Client: The target is acyl carrier protein from Vibrio: MNDSQVFQLIKDAMVELFELDPNDVVLDAHIVDDLELDSIDAVDLIVHLQRQTDIKIKPEEFKSVRRVEDIVAVVLSLVETAEA

The starting antibody Fv, numbered sequentially along each chain, is: VH: EVQLQESGPSLVKPSQTLSLTCSVTGDSVTSGEWSWIRKFPGNKLEYMGYIESDGSTLYHPSLKSRISITRDTSKNQHYLQLSSVTTEDTATYYCANRGLDYWGEGTLVTVSA VL: DIVLTQSPATLSVTPGDSVSLSCRASQSVHFLLHWYQQKSHESPRLLIKYANELESGIPSRFSGSGSGTDFTLSINSVETEDFGMYFCQQSVNHLFTFGGGTKLEIK

Co-folded model of the target and the binder:
């Protein structure tokens, strides 16, 4: 998967799971301040993304996540590791 | 429009603590993530660290033992403290938001005996 | 540590020339690479975000390209106000790093 595909996957997941406006899910959107998501939402997203990608995602990999772009970077790194 | 302004002493003696204030004005940015960056003579930029909306911080590893970034959200201010300074800490210091799309004007701090 | 290496260090041009500035990362930064301009006595100004997204208010003669480890900032027909320093910056791992800069100067 490339950068654009991963971003779109994450955006679609966030829109579906949290009923967000697609126009609000931009790379520099702050998860808490802009999208009003919390730690329970983070668990839901992880479970959803694991089903979609068949990639194991540990909650600690999301500890440094603050913005949508951070989620994209985590997933891209995991995809790259799994494909190696 | 968000505006940032650095303030503090322009001259600090070696071994002292450098203390700077960033004042944020403009639109209602009452919480957020705030960064400190410095530019050395010779045009080298160094990201020093930032403070999150929840108060947690992340610092450049080379500065971790000497740096403290704090804030007062009621005053819309955030602060840089850099302890045990040497002449190598002479730089222009900028505050910015985390996305680095809003920067202060910068303040030159000279470390000299 | 992700090291960003910019080249050339100095680029001397005449207004009207078209130029390209290079930024190379020591490991993949995907598309999380941004470009800044800093003129004398001014603060850095964001030009390009996410490799190729032109920031609002930046003239269309600026463009960015690349992904992974190799990135280019292009200026089509340099204007006199474009002279100054240009920095790339990566945002992959929260410890942002900057390139060493390229000085764009008048020939």
């Amino acid at each position: 998967m490339n950068d654009s595909q991963v971003f779109q996957l994450i955006k679609d997941a966030m829109v579906e799971l949290f009923e967000l406006d697609p126009n609000d899910v931009v790379l520099d959107a702050h998860i808490v301040d802009d999208l009003e998501l919390d730690s329970i939402d983070a668990v839901d997203l992880i479970v959803h993304l694991q089903r979609q990608t068949d990639i194991k995602i540990k909650p600690e990999e999301f500890k440094s996540v603050r913005r949508v772009e951070d989620i994209v970077a985590v997933v891209l790194s995991l995809v790259e590791t799994a494909e190696a | 429009e968000v505006q940032l302004q650095e303030s503090g002493p322009s001259l600090v003696k070696p071994s002292q603590t450098l203390s700077l204030t960033c004042s944020v004005t403009g639109d209602s940015v009452t919480s957020g993530e705030w960064s400190w960056i410095r530019k050395f003579p010779g045009n080298k930029l160094e990201y020093m660290g930032y403070i999150e909306s929840d108060g947690s911080t992340l610092y450049h590893p080379s500065l971790k033992s000497r740096i403290s970034i704090t804030r007062d959200t009621s005053k819309n201010q955030h602060y840089l403290q850099l302890s045990s300074v040497t002449t190598e800490d002479t730089a222009t210091y900028y505050c910015a938001n985390r996305g680095l799309d809003y920067w202060g004007e910068g303040t030159l701090v000279t470390v000299s005996a | 540590d992700i090291v960003l290496t910019q080249s050339p260090a100095t680029l001397s041009v005449t207004p009207g020339d078209s130029v390209s500035l290079s930024c190379r990362a020591s490991q993949s930064v995907h598309f999380l690479l941004h470009w800044y301009q800093q003129k004398s006595h001014e603060s850095p100004r964001l030009l390009i975000k996410y490799a190729n997204e032109l920031e609002s208010g930046i003239p269309s003669r600026f463009s960015g390209s690349g992904s992974g480890t190799d990135f280019t900032l292009s200026i089509n027909s340099v204007e006199t106000e474009d002279f100054g320093m240009y920095f790339c910056q990566q945002s992959v791992n929260h410890l942002f790093t900057f390139g060493g800069g390229t000085k764009l100067e008048i020939k």

Consultant: Every structure and every gain or loss in binding here is a computed prediction, unconfirmed by experiment.

Client: What happens with light H to Y at position 30 and H to L at position 94?

Consultant: Light H30 touches target L76 and hydrogen-bonds to E80, while light H94 hydrogen-bonds to the backbone of target S64. Predicted binding is weaker, so the start remains the baseline. No reliable pose emerges, though losing either histidine's hydrogen bond could be responsible.

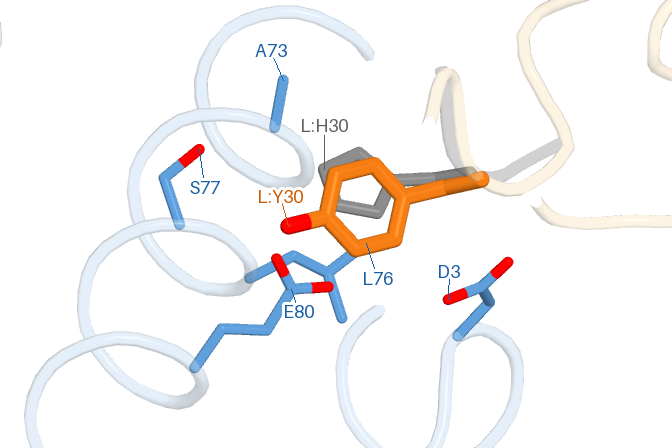
Light H to Y at position 30, overlaid on the baseline pose, with the old side chain gray, the new orange, and target residues including L76 and E80 blue. These views use one predicted model apiece and draw its polar contacts as dashes; only those that persist from model to model count as bonds in the text.

Client: And light S to R at position 91?

Consultant: Light S91 has no lasting target contact. The variant comes out ahead in the prediction and becomes the baseline. The arginine forms a salt bridge with target E69, probably helping by reaching a charge serine cannot. Elsewhere, heavy S53 gains a hydrogen bond to target D33, although heavy E33 now lies near that like charge and light Y50 loses its packing against target E69.

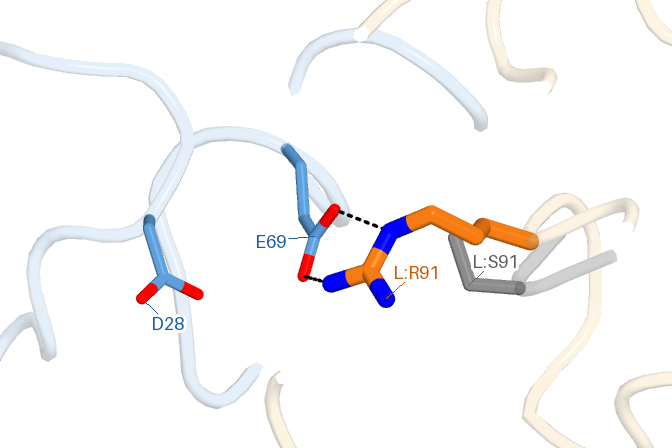
Light S to R at position 91, with target D28 and E69.

Client: What about light L to V at position 32 with H to G at position 94?

Consultant: Light L32 rests against target A73, and light H94 bonds to target S64. Predicted binding is much weaker, and both substitutions are dropped. There is no dependable pose, but smaller side chains may leave those contacts unmade, and glycine may loosen its loop.

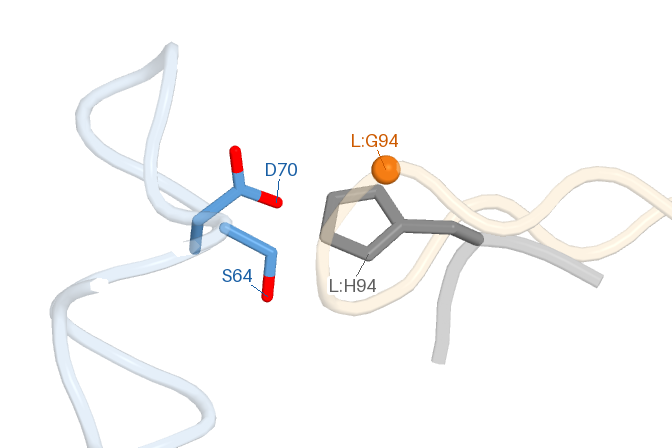
Light H to G at position 94, with target S64 and D70.

Client: How about light H to R at position 30 and Y to I at position 50?

Consultant: Light H30 lies against target L76 and E80. Light Y50 touches target L27 and hydrogen-bonds to E69. This pair comes out far behind in the prediction, with no trustworthy placement. Isoleucine cannot supply tyrosine's hydrogen bond, but the arginine could share the blame.

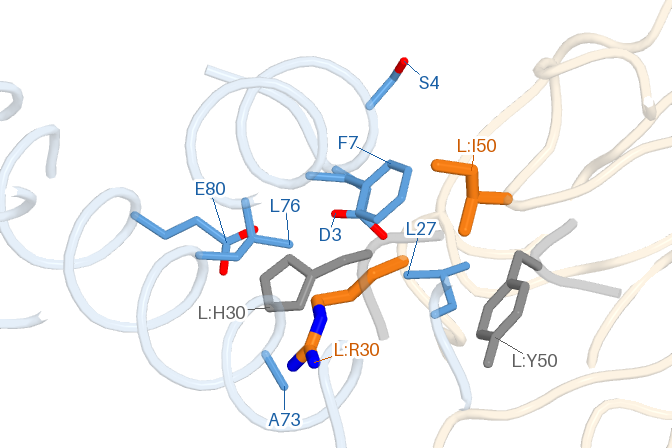
Light H to R at position 30 and Y to I at position 50, with target L27, L76 and E80.

Client: And heavy R to Y at position 98 with G to L at position 99?

Consultant: In this third heavy loop, R98 presses against the likewise positive target R67, while heavy G99 makes no consistent contact. Predicted binding is stronger, and both join the baseline. Both new side chains touch target R67, and the leucine also reaches target D28. Reduced repulsion and added packing are plausible reasons that this variant cannot separate.

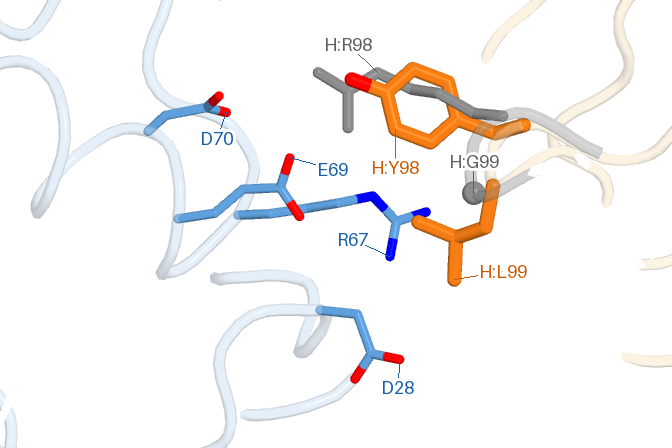
Heavy R to Y at position 98 and G to L at position 99, with target D28 and R67.

Client: What of heavy Y to F at position 98 plus light Y to W at position 50?

Consultant: Heavy Y98 leans on target R67, and light Y50 contacts target L27 and E69. The prediction puts this variant far behind, without a credible pose. Both hydroxyls disappear, including the one bonded to target E69, and tryptophan may be too bulky.

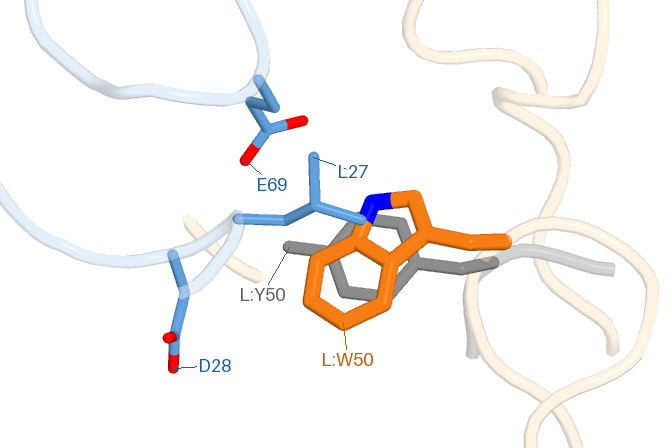
Light Y to W at position 50, with target L27, D28 and E69.

Client: And light S to D at position 28 with F to Y at position 31?

Consultant: Light S28 only grazes target E80, while light F31 nestles among target D3, L27, V72 and L76. Predicted binding is far weaker, and the new contacts are uncertain. Aspartate might repel target E80, or the added hydroxyl might suit that largely hydrophobic patch poorly.

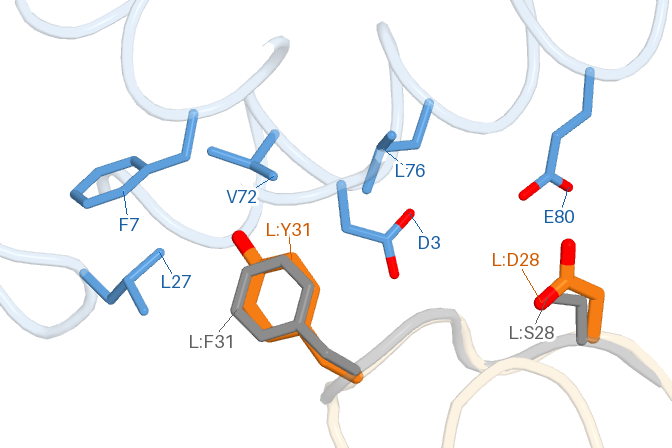
Light S to D at position 28 and F to Y at position 31, overlaid on the baseline pose near target L27, V72, L76 and E80.

Client: What comes of heavy E to M at position 52 and light R to K at position 91?

Consultant: Heavy E52 makes a salt bridge with target R66 and a hydrogen bond with target H30. Light R91 pairs with target E69. The variant falls far behind in the prediction and finds no convincing pose. Lysine keeps its site's charge whereas methionine does not, making the heavy substitution a suspect, though neither is isolated.

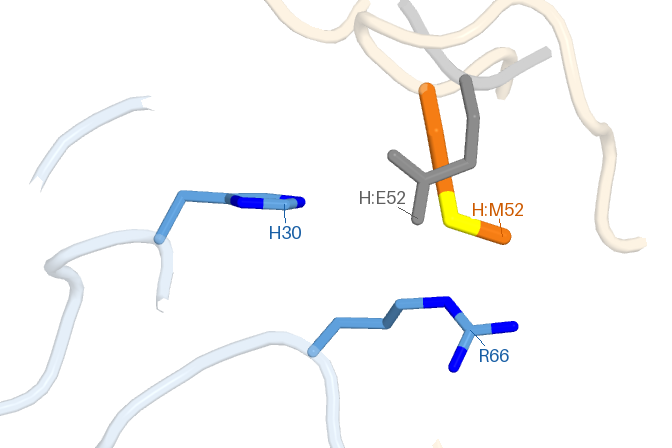
Heavy E to M at position 52, with target H30 and R66.

Client: What about heavy Y to F at position 98 alone?

Consultant: The tyrosine rests against target R67. Predicted binding is weaker, so the baseline stands. Phenylalanine keeps that contact, while light H94 trades its hydrogen bond to target S64 for one to D70. A polar group may suit these charged surroundings better. The larger loss alongside light W50 suggests that tryptophan does harm of its own.

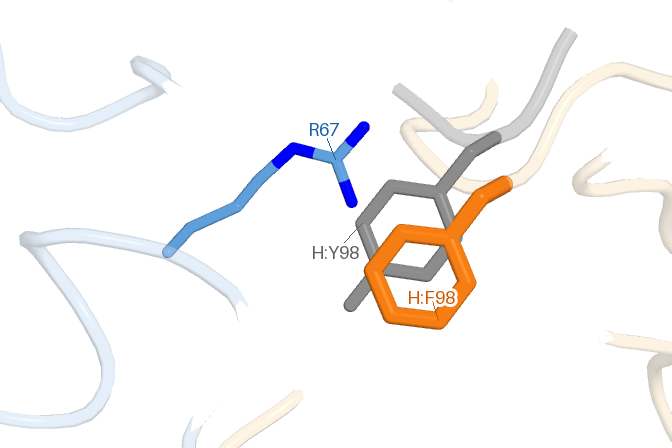
Heavy Y to F at position 98, with target R67.

Client: And heavy L to F at position 99 with light L to E at position 32?

Consultant: Heavy L99 touches target D28 and R67, and light L32 touches target A73. Predicted binding is much weaker, with the pose unresolved. The ring may crowd its site, or glutamate may be unwelcome beside an already acidic helix.

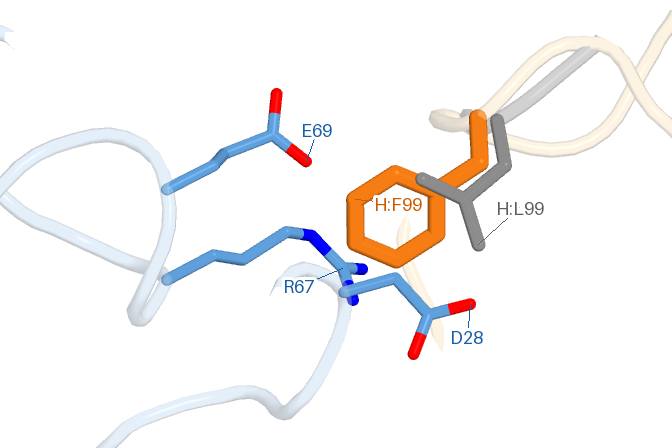
Heavy L to F at position 99, overlaid on the baseline pose near target D28, R67 and E69.

Client: How does heavy Y to V at position 50 fare?

Consultant: Heavy Y50 has no persistent contact with the target. The variant comes out behind in the prediction and is set aside. Valine makes none either, so the contacts do not explain the loss.

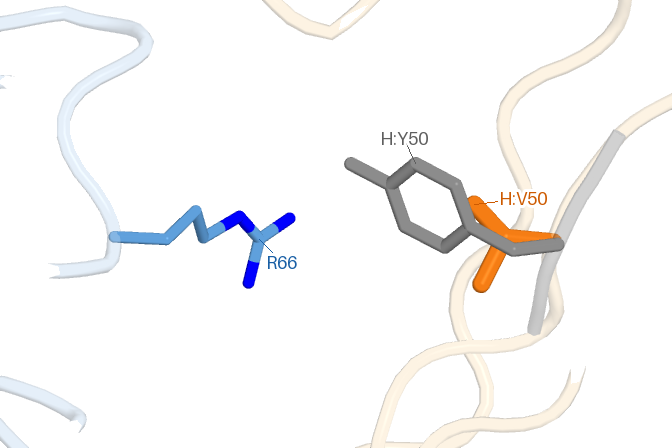
Heavy Y to V at position 50, with target R66.

Client: And heavy E to F at position 52 with Y to R at position 98?

Consultant: Heavy E52 engages target H30 and R66, and heavy Y98 lies against target R67. In the prediction, this lands far behind. No pose is reliable, but the likely costs are a lost salt bridge and renewed repulsion from target R67.

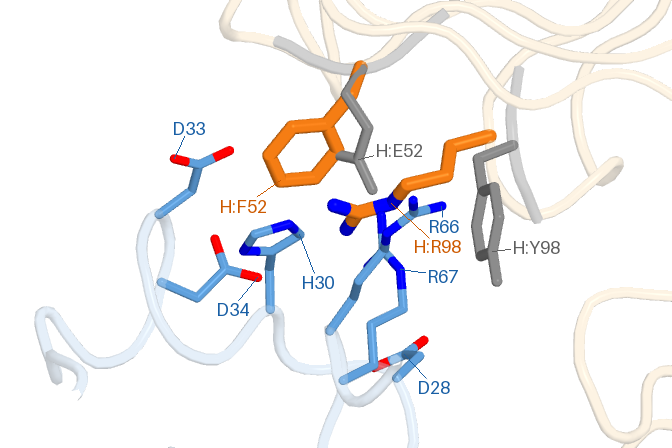
Heavy E to F at position 52 and Y to R at position 98, overlaid on the baseline pose near target H30, R66 and R67.

Client: What about just heavy E to Q at position 52?

Consultant: That glutamate bonds to target H30 and pairs with R66. Predicted binding is far weaker, so it stays. The variant's placement is uncertain, but glutamine is similar in size and can still hydrogen-bond, which suggests the negative charge itself matters.

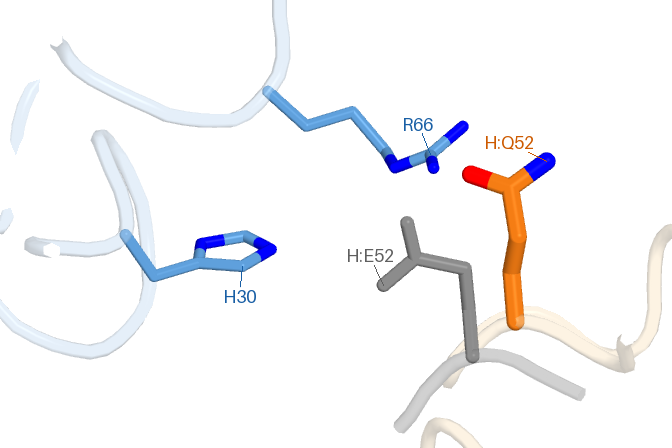
Heavy E to Q at position 52, with target H30 and R66.

Client: And heavy Y to N at position 50 with Y to D at position 98?

Consultant: Heavy Y50 lacks a stable target partner, while heavy Y98 touches target R67. The pair comes out ahead in the prediction and enters the baseline. The asparagine hydrogen-bonds to target R66, and the aspartate forms a salt bridge with target R67. Light H94 gains a hydrogen bond to target D70, while light L32 loses touch with target A73. Giving both arginines polar partners probably helps, though neither substitution can take sole credit.

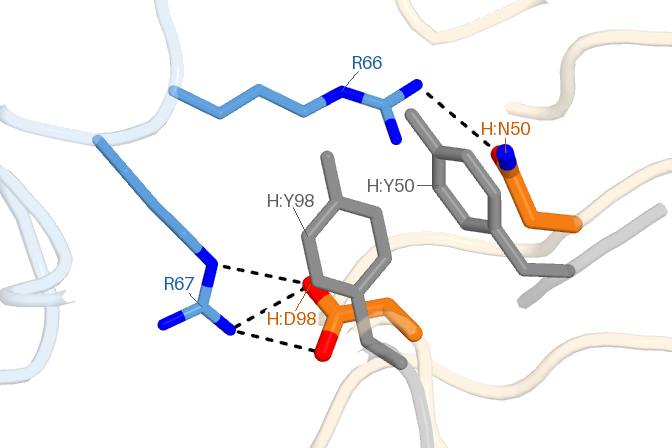
Heavy Y to N at position 50 and Y to D at position 98, with target R66 and R67.

Client: What about heavy E to W at position 33 and light Y to G at position 50?

Consultant: Heavy E33 hydrogen-bonds to target H30 and forms a salt bridge with R67, despite lying near the target's negative D33. Light Y50 contacts target L27 and E69. Predicted binding is much weaker, leaving the baseline unchanged. No clear pose results, plausibly because an acid and a hydrogen-bonding ring are lost together.

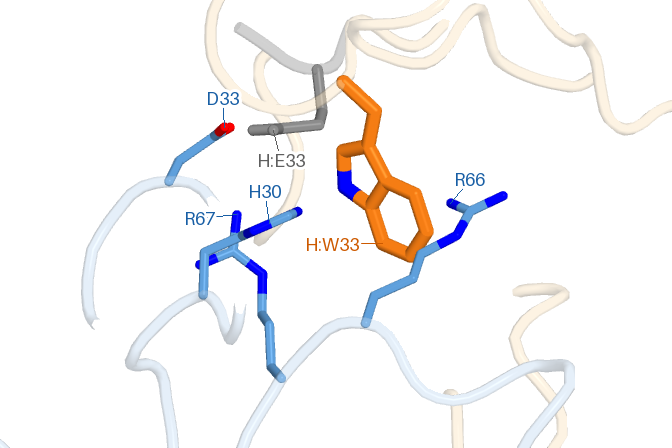
Heavy E to W at position 33, overlaid on the baseline pose near target H30, D33, R66 and R67.

Client: Which design is best overall?

Consultant: The one carrying heavy N50, D98 and L99 with light R91: VH: EVQLQESGPSLVKPSQTLSLTCSVTGDSVTSGEWSWIRKFPGNKLEYMGNIESDGSTLYHPSLKSRISITRDTSKNQHYLQLSSVTTEDTATYYCANDLLDYWGEGTLVTVSA VL: DIVLTQSPATLSVTPGDSVSLSCRASQSVHFLLHWYQQKSHESPRLLIKYANELESGIPSRFSGSGSGTDFTLSINSVETEDFGMYFCQQRVNHLFTFGGGTKLEIK

Its predicted binding is much stronger than the start's, with moderate confidence in the modelled interface.

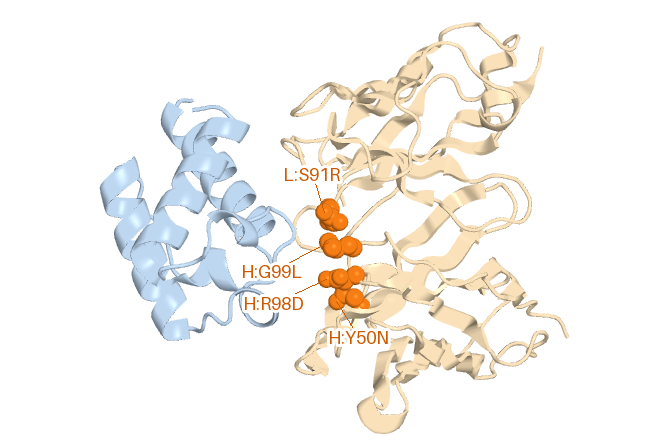
The whole final complex, with the target pale blue, the binder pale orange and side chains that differ from the start as orange spheres.

Client: So what does this target want from a binder?

Consultant: The predictions favor matching charge locally. Around target H30, R66 and R67, they favor acids at heavy positions 33, 52 and 98, accompanied by a hydrogen-bonding asparagine at heavy 50 and leucine for packing at heavy 99. Target E69 suits a positive arginine at light 91 and a tyrosine hydroxyl at light 50. The best design also keeps hydrophobic light F31 against target L27, V72 and L76, with hydrogen bonds from light H30 to target S77 and E80, and from light H94 to target S64 and D70.

The predictions argue against neutralizing heavy E52 and, less directly, against placing positive charge beside target R67, adding polarity at light 31 or 32, or replacing light Y50 or those two histidines. Heavy E52 and light R91 have the clearest support, since most other preferences rest on paired substitutions.